Nanobody variants against a Geoalkalibacter LuxR family regulator

The target is a LuxR family transcriptional regulator from Geoalkalibacter, possibly one domain of it: MKIKVLFADDHAVFHECVKALFSPEENIQVIATASDGRTAVRLARELKPDVIVMDLSMPVLNGIDATRQIIAENSAAKVLALSSHKDRKTILSALKAGARGYVVKDAAIAELLQAIEAVGSGRMYLSSHIIDQVIDSLLVGDEDPAREASPLDRLSAREREILQLLAEGRNAREVAKMLSVSPKTIESHRHNIMQKLGVESSSDLIRLAIREGLTTL

Starting nanobody (both chains are numbered sequentially): QVQLVESGGGMVQPGGSLRLSCAASGFTFSDNYMSWVRRAPGKGPEWVSIINGDGSTTSYADSVKGRFTISRDNAKNTLYLQMNSLKPEDTALYYCATLTFERGKIKLHWGQGTQVTVSS

The two are predicted to dock like this:
């Protein structure tokens, strides 16, 4: 019986390559694709895939925040992070958000297949290089104050979602429509975000969001 | 409730051998990575070795490669560390550790440890 996979990545060419490489001779079936994190969260809820392969760098809602939302709605959800990043901070953020595995994008397809199968069966998957970093980081402690904290950790999940949309160039009216709230509600959130982060201009807010990795230009 | 109980520590001369054991309960042992961690006097914790759920993949810190061997017996829910060619710098409290998911989040668990002392 094939493992049903939701593949969330903002590169459409990569979706087609993955579908072709996971052809009928494998026990993995890509049942849906998503090009942004909000779509990934919606499809995860609607289709209940066995494994969600989640690119961490996506528009609208990044993969780490999308993973948090998916896990908050369903703690049994099985997310495999897929990322170009190999740094310790990104790996730990994805795992603390609830990802059950982490694979770098330049890994061989055989490794990606192994990771999907492991996560689909309820096991954790981390490559040997990444697991060393994870163990070392966890030995220092989950709540270690020496770990460098992002200012964005002060924001709620909703505030981070709003900040990402604003940093990607959307105005308050557009954000309000996407989130089904009033523009006044978005302006109130923007004000609260600016106060929490100690910034006084929209341009400084956007620069902070990009610097901290919430989104990219 | 995750429980990890280490045993097999003791005093040994340089060049000697010891075998540590860790009895595990409270989680599905065969699904989880298992690790050995040590803490030398006056130092922070140091990762030593790790083994995946079915035992097919192992990894070691450079300081112990070729001297230590991690293994597991999934039928007995027991993790092992065979330590050969022991050196005074291997003197430490050795912990058995595992990673679990609790409420959708990764967490590191470790036991109370077993003392290994290598003295000339």
């Amino acid at each position: 019986m094939k493992i049903k996979v939701l593949f969330a990545d903002d590169h459409a060419v990569f979706h087609e390559c993955v579908k072709a490489l996971f052809s009928p001779e494998e026990n993995i079936q890509v049942i849906a694709t998503a090009s942004d994190g909000r779509t990934a969260v919606r499809l995860a809820r609607e289709l209940k895939p066995d494994v969600i392969v989640m690119d961490l760098s996506m528009p609208v809602l990044n993969g780490i925040d999308a993973t948090r939302q998916i896990i908050a709605e369903n703690s049994a959800a099985k997310v495999l992070a897929l990322s170009s990043h190999k740094d310790r901070k990104t790996i730990l953020s994805a795992l603390k958000a609830g990802a059950r595995g982490y694979v770098v994008k330049d890994a061989a397809i055989a490794e990606l297949l192994q990771a999907i199968e492991a996560v689909g069966s309820g096991r954790m998957y981390l490559s040997s290089h990444i697991i060393d970093q994870v163990i070392d980081s966890l030995l220092v402690g989950d709540e270690d104050p020496a770990r460098e904290a992002s200012p964005l950790d002060r924001l709620s999940a909703r505030e981070r979602e709003i900040l990402q949309l604003l940093a990607e160039g959307r105005n308050a009216r557009e954000v309000a429509k996407m989130l089904s709230v009033s523009p006044k509600t978005i302006e109130s959130h923007r004000h609260n975000i600016m106060q929490k982060l100690g910034v006084e201009s929209s341009s400084d807010l956007i620069r902070l969001a990009i610097r901290e990795g919430l989104t990219t230009l | 409730q995750v429980q990890l109980v280490e045993s097999g520590g003791g005093m040994v001369q340089p060049g000697g051998s010891l075998r540590l054991s860790c009895a595990a309960s409270g989680f599905t042992f065969s699904d989880n990575y298992m690790s050995w961690v040590r803490r030398a006097p006056g130092k922070g914790p140091e990762w030593v070795s790790i083994i995946n759920g079915d035992g097919s993949t192992t990894s070691y810190a450079d300081s112990v490669k070729g001297r230590f061997t991690i293994s597991r017996d999934n039928a007995k829910n027991t993790l092992y560390l065979q330590m050969n060619s022991l050196k005074p710098e291997d003197t430490a409290l050795y912990y058995c550790a595992t990673l679990t998911f609790e409420r959708g989040k990764i967490k590191l668990h470790w036991g109370q440890g077993t003392q290994v002392t290598v003295s000339s």

All structures, and all gains, losses and neutral effects described here, are computed estimates rather than measurements.

Step 1 mutates N to G at position 52, in CDR2, and predicted binding is about the same. Glycine removes a polar side chain and frees the backbone, but neither version is placed reliably on the target. The starting design remains the parent sequence, on which the next mutation is made.

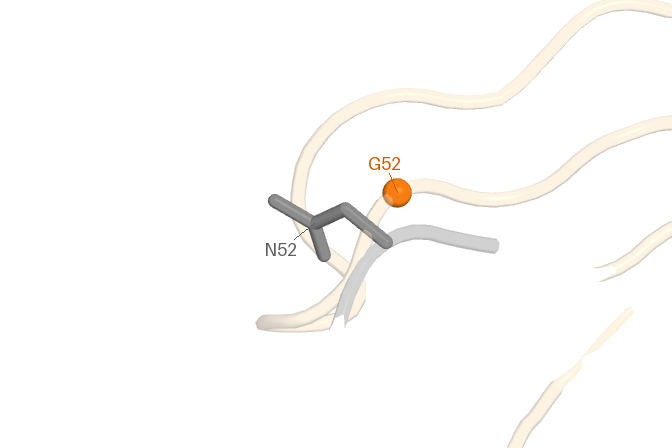
N to G at position 52, with the old side chain gray and the new residue orange; target residues, blue in close-ups, are too distant to appear here. The close-ups each come from a single predicted structure, whose polar contacts are dashed; only those that persist from model to model count as bonds in the text.

Step 2, Y to S at position 33 in CDR1, gives a poorer predicted binder and is dropped. Serine keeps a hydroxyl but gives up the aromatic ring. With the binding mode uncertain, no particular contact can be blamed.

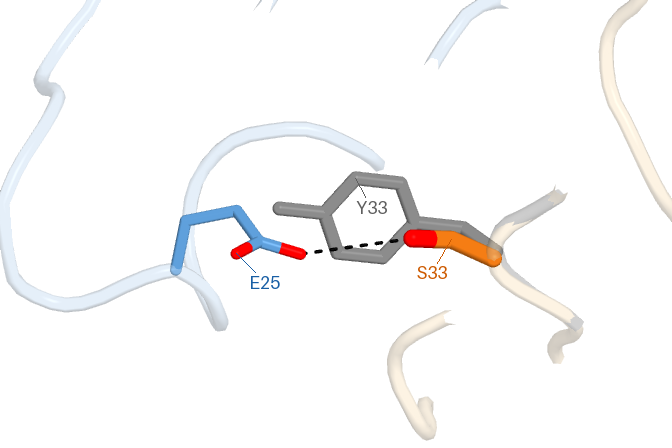
Y to S at position 33 near target E25, with the old binder overlaid on the new pose.

In step 3, I to P at position 106 in CDR3 makes the nanobody a poorer predicted binder, so isoleucine stays. Proline restricts the loop backbone, but there is no dependable complex in which to judge its effect.

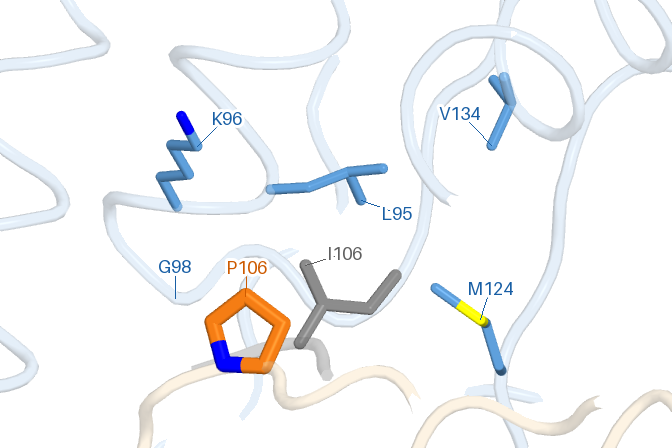
I to P at position 106, with target L95, K96 and M124.

Step 4 changes L to E at position 99 in CDR3, and this poorer predicted binder is set aside. A charge replaces a hydrophobic side chain, in surroundings that remain unresolved.

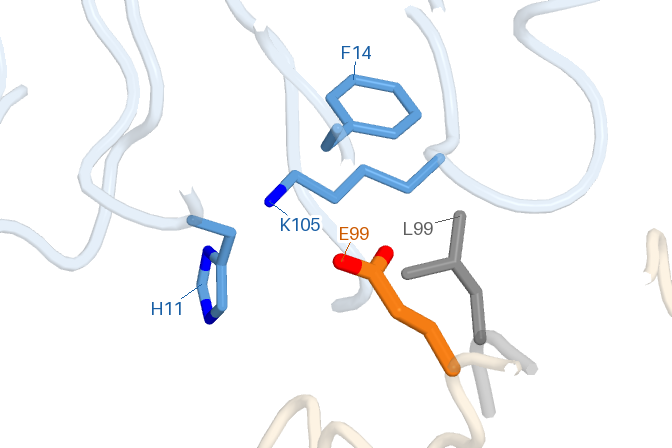
L to E at position 99 near target H11, F14 and K105, with the old binder overlaid on the new pose.

Step 5 pairs Y to S at position 33 with I to T at position 50 in CDR2. The variant is a poorer predicted binder and is not kept. Both side chains shrink and become more polar, but the uncertain placement offers no structural explanation.

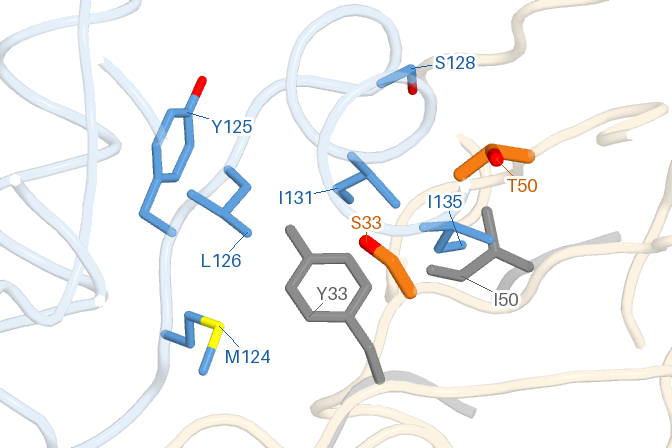
Y to S at position 33 and I to T at position 50, with target L126, I131 and I135.

Step 6, Y to V at position 33, yields a poorer predicted binder, leaving the parent sequence unchanged. Neither serine nor valine substitutes for tyrosine, which suggests that its length or ring matters, although the contacts are still unknown.

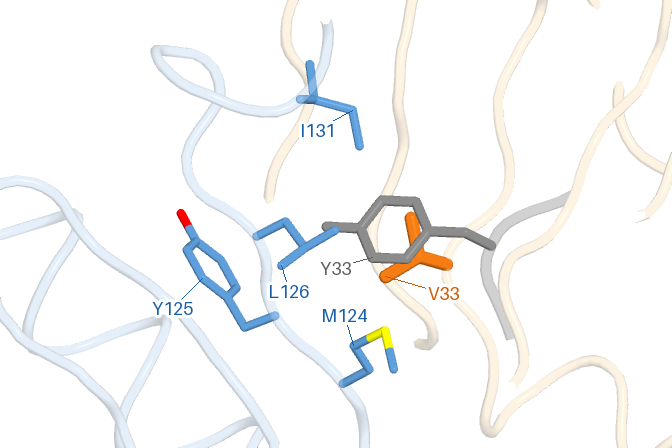
Y to V at position 33, with target M124, Y125, L126 and I131.

Step 7 mutates G to W at position 53 in CDR2. The variant is a far better predicted binder and becomes the parent sequence. The nanobody now adopts a defined pose, with W53 against target A118, R123 and Y125. The broad indole ring probably anchors the loop by covering a surface that glycine, with no side chain, cannot reach.

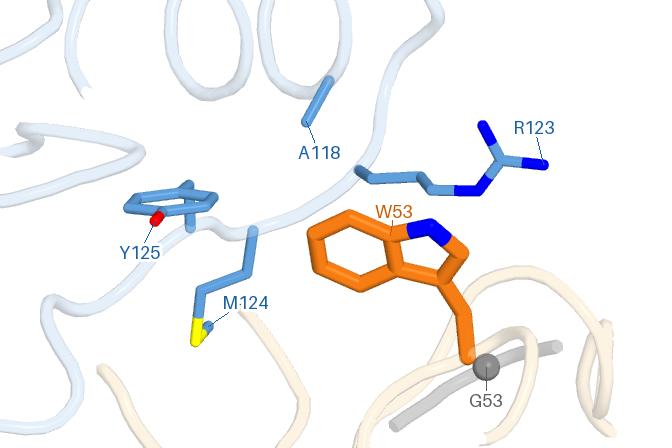
G to W at position 53, with target A118, R123 and Y125.

In step 8, D to E at position 31 in CDR1 leaves predicted binding essentially level, and aspartate is retained. Binder D31 forms a salt bridge with target R123, whereas the longer glutamate touches R123 without one. The bridge itself therefore seems dispensable, at least while the residue stays acidic.

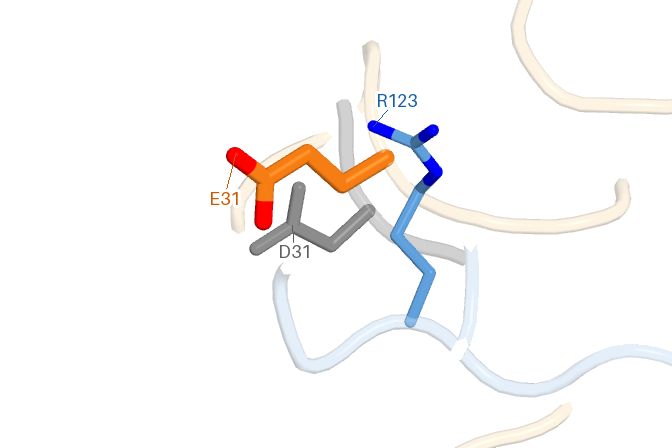
D to E at position 31, with target R123.

Step 9, F to Q at position 101 in CDR3, produces a better predicted binder and is carried forward. Phenylalanine lies against target G98, A99, R100 and M124. Glutamine keeps the M124 contact and hydrogen-bonds to R100 and the backbone of A99, while binder I50 gains contact with target D132. This target loop appears to suit an amide that can pair with its polar groups better than a nonpolar ring.

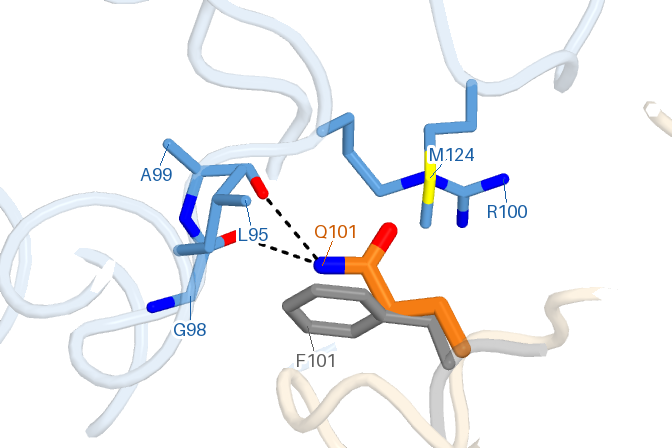
F to Q at position 101, with target A99, R100 and M124.

Step 10 combines N to H at position 32 in CDR1 with I to P at position 106. The result is a better predicted binder, and both mutations enter the parent sequence. Position 32 has no persistent target contact in either form. Binder I106 touches target L95, M124 and L138, whereas P106 rests on L95 and K96. Nearby, binder L99 shifts from target I135 to V134, and binder L108 picks up I135. Proline may reseat CDR3, but it was unfavorable alone in the starting background, and neither mutation can be credited separately here.

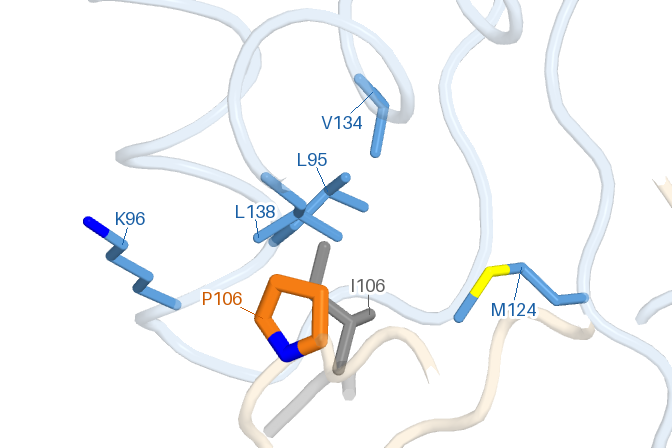
I to P at position 106, with target L95, K96, M124 and L138.

Step 11 introduces S to Y at position 30 in CDR1 and I to R at position 50, giving a far poorer predicted binder that is discarded. Either residue at position 30 only grazes target R123. Binder I50 sits against target I131, D132 and I135; arginine keeps I131 and hydrogen-bonds to target S128 but loses the other two. Reduced packing along this helix is the likelier cause, though the mutations are not separated.

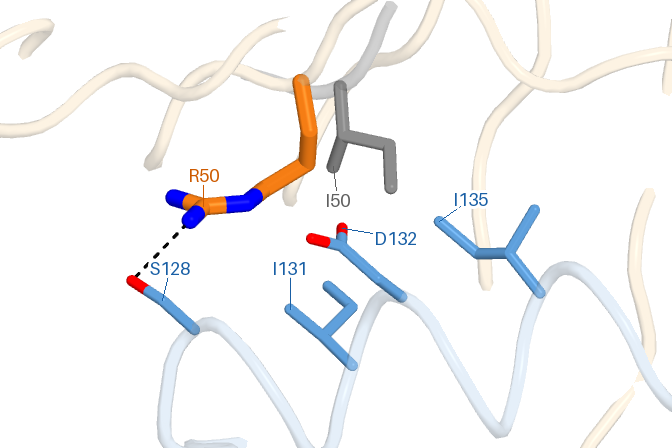
I to R at position 50, with target S128, I131, D132 and I135.

With I to T at position 50 and Q to F at position 101, the step 12 variant is a far poorer predicted binder and is not adopted. The smaller T50 reaches only target I131. In the parent sequence, Q101 now hydrogen-bonds to the backbone of target L95 and A99, and phenylalanine trades these bonds for packing on L95 and R100 while keeping M124. Binder L99 and L108 also lose target V134 and I135, respectively. Step 9 suggests that phenylalanine accounts for some of the decline.

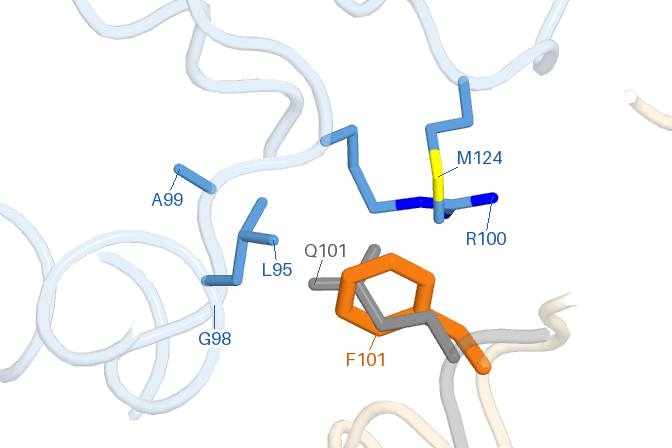
Q to F at position 101, with target L95, A99, R100 and M124.

Step 13 makes two CDR3 mutations, L to M at position 99 and K to W at position 107. A far poorer predicted binder results, and neither is kept. Methionine retains target M124 but exchanges V134 for L138, and tryptophan loses the marginal contact that lysine has with L138. Binder P106 gains target L138, while binder I50 and L108 lose target D132 and I135, respectively. Together the mutations seem to disturb the fit along the helix.

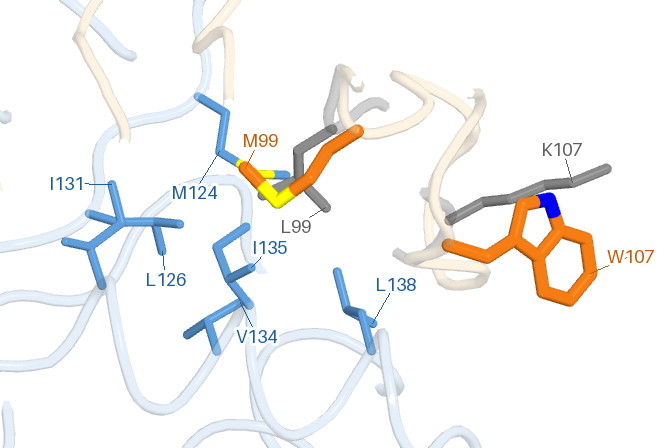
L to M at position 99 and K to W at position 107, with target M124, V134 and L138.

Step 14, K to V at position 107, gives a comparable predicted binder, so lysine remains. Both side chains merely brush target L138, consistent with a peripheral position whose charge matters little. Binder Q101 gains contact with target R100, and binder P106 loses target K96.

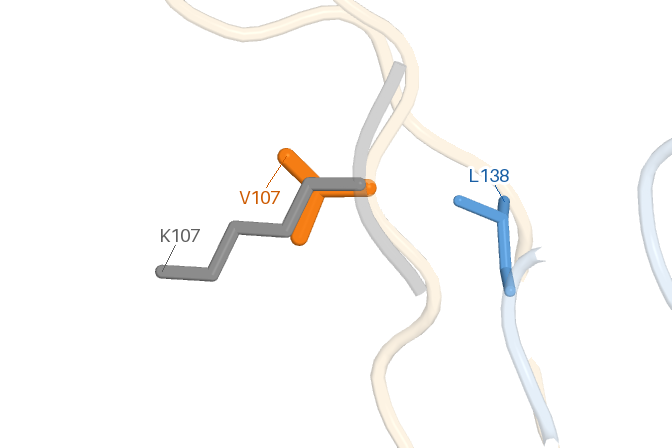
K to V at position 107, with target L138.

In step 15, D to F at position 31 and Y to F at position 33 make a far poorer predicted binder, and the parent sequence stands. Binder F31 still touches target R123 but cannot form a salt bridge. Binder Y33 contacts target I131 and hydrogen-bonds to the backbone of L126; F33, lacking the hydroxyl, contacts I131 and I135 without that bond. Binder L99 also loses target V134. Added nonpolar surface apparently fails to replace the polar interactions, whose separate costs are unknown.

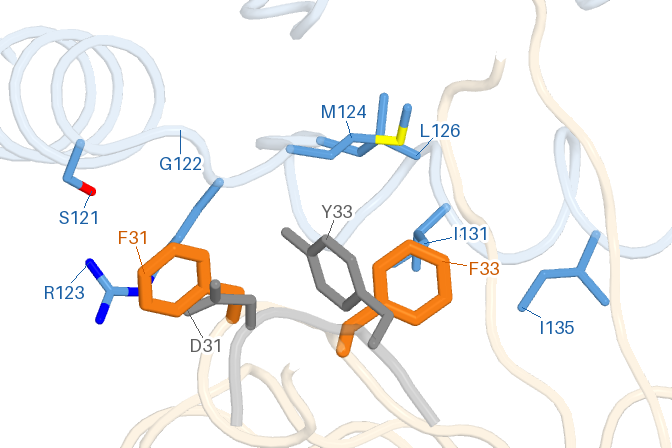
D to F at position 31 and Y to F at position 33, with target R123, L126, I131 and I135.

Step 16 joins Q to F at position 101 with L to M at position 108 in CDR3. This variant is a far poorer predicted binder and is dropped. Binder F101 lies on target G98, A99, R100 and M124 without glutamine's backbone hydrogen bonds. Binder L108 spans target I135, L138 and L139, whereas methionine misses I135. Binder Y33 gains target M124, but binder I50 and L99 lose target D132 and V134, respectively. Either mutation may contribute.

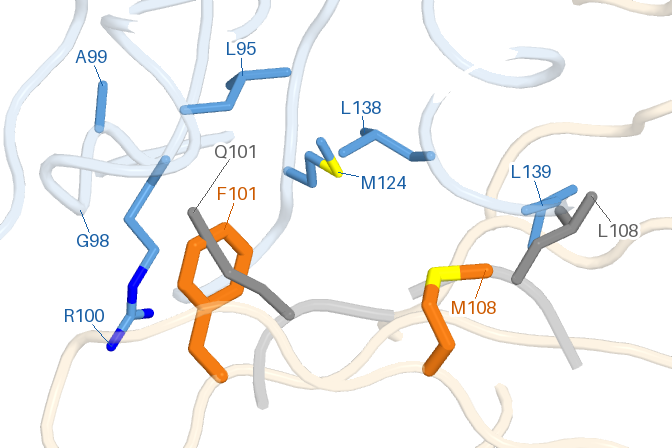
Q to F at position 101 and L to M at position 108, with target A99, R100, M124, L138 and L139.

Step 17 changes L to E at position 108, making a far poorer predicted binder, so leucine stays. Of target I135, L138 and L139, glutamate contacts only L139. Binder framework residues V37 and P45 move from target L139 to V140, and target D132 loses binder I50 while gaining a hydrogen bond from binder S59. A carboxylate is probably costly to bury on this hydrophobic patch, which could explain the shift.

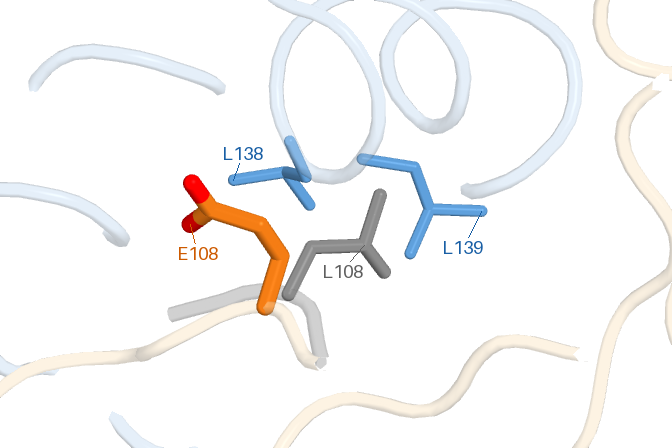
L to E at position 108 near target L138 and L139, with the old binder overlaid on the new pose.

Step 18 combines W to Y at position 53 with K to I at position 107. The pair gives a far poorer predicted binder and is not retained. Tyrosine keeps target R123 but loses A118 and Y125. Binder I107 makes no lasting contact, and binder Q101 gains target R100. Because the similar valine is tolerated at position 107, the smaller ring at position 53 is the more plausible cause.

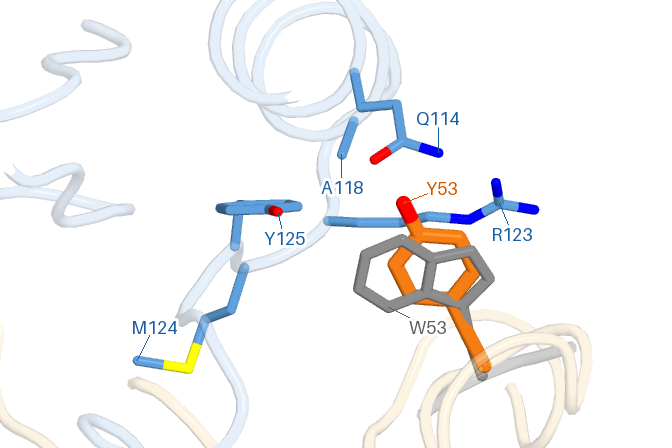
W to Y at position 53, with target A118, R123 and Y125.

The highest-ranked variant is that of step 10, which carries H32, W53, Q101 and P106. It is a far better predicted binder than the start, with a confidently modelled interface.

Final sequence: QVQLVESGGGMVQPGGSLRLSCAASGFTFSDHYMSWVRRAPGKGPEWVSIINWDGSTTSYADSVKGRFTISRDNAKNTLYLQMNSLKPEDTALYYCATLTQERGKPKLHWGQGTQVTVSS

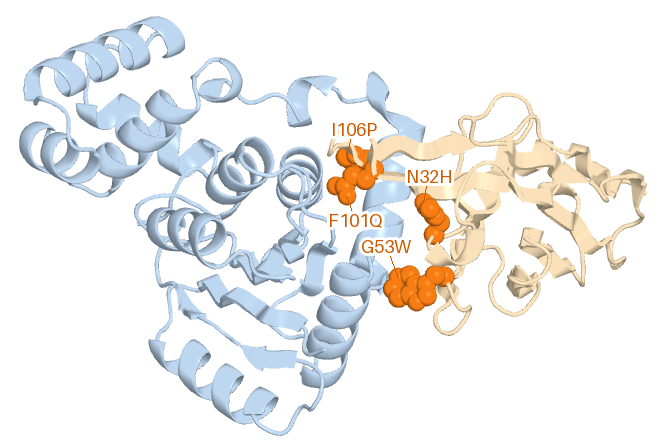
The final complex, with the target pale blue, the binder pale orange and the side chains that differ from the start as orange spheres.

Against this target, the predictions favor hydrophobic coverage of the helical stretch from I131 to L139. Binder I50, L99 and L108 supply branched aliphatic side chains there, supported by framework V37, P45, W47 and W110. They also favor a large ring, tryptophan, at position 53 across target A118, R123 and Y125. Polar groups complete the modelled interface: binder Q101 bonds to the backbone of target L95 and A99, binder Y33 bonds to that of target L126, and an acidic residue at position 31 meets target R123. Binder P106 fits against target L95 and K96, although its benefit is seen only alongside binder H32.

The predictions argue against a charge at position 108, phenylalanine at position 101 and glycine at position 53. Less directly, from paired mutations or uncertain poses, they disfavor tyrosine at position 53, arginine or threonine at position 50, and the tested replacements of binder Y33 and L99.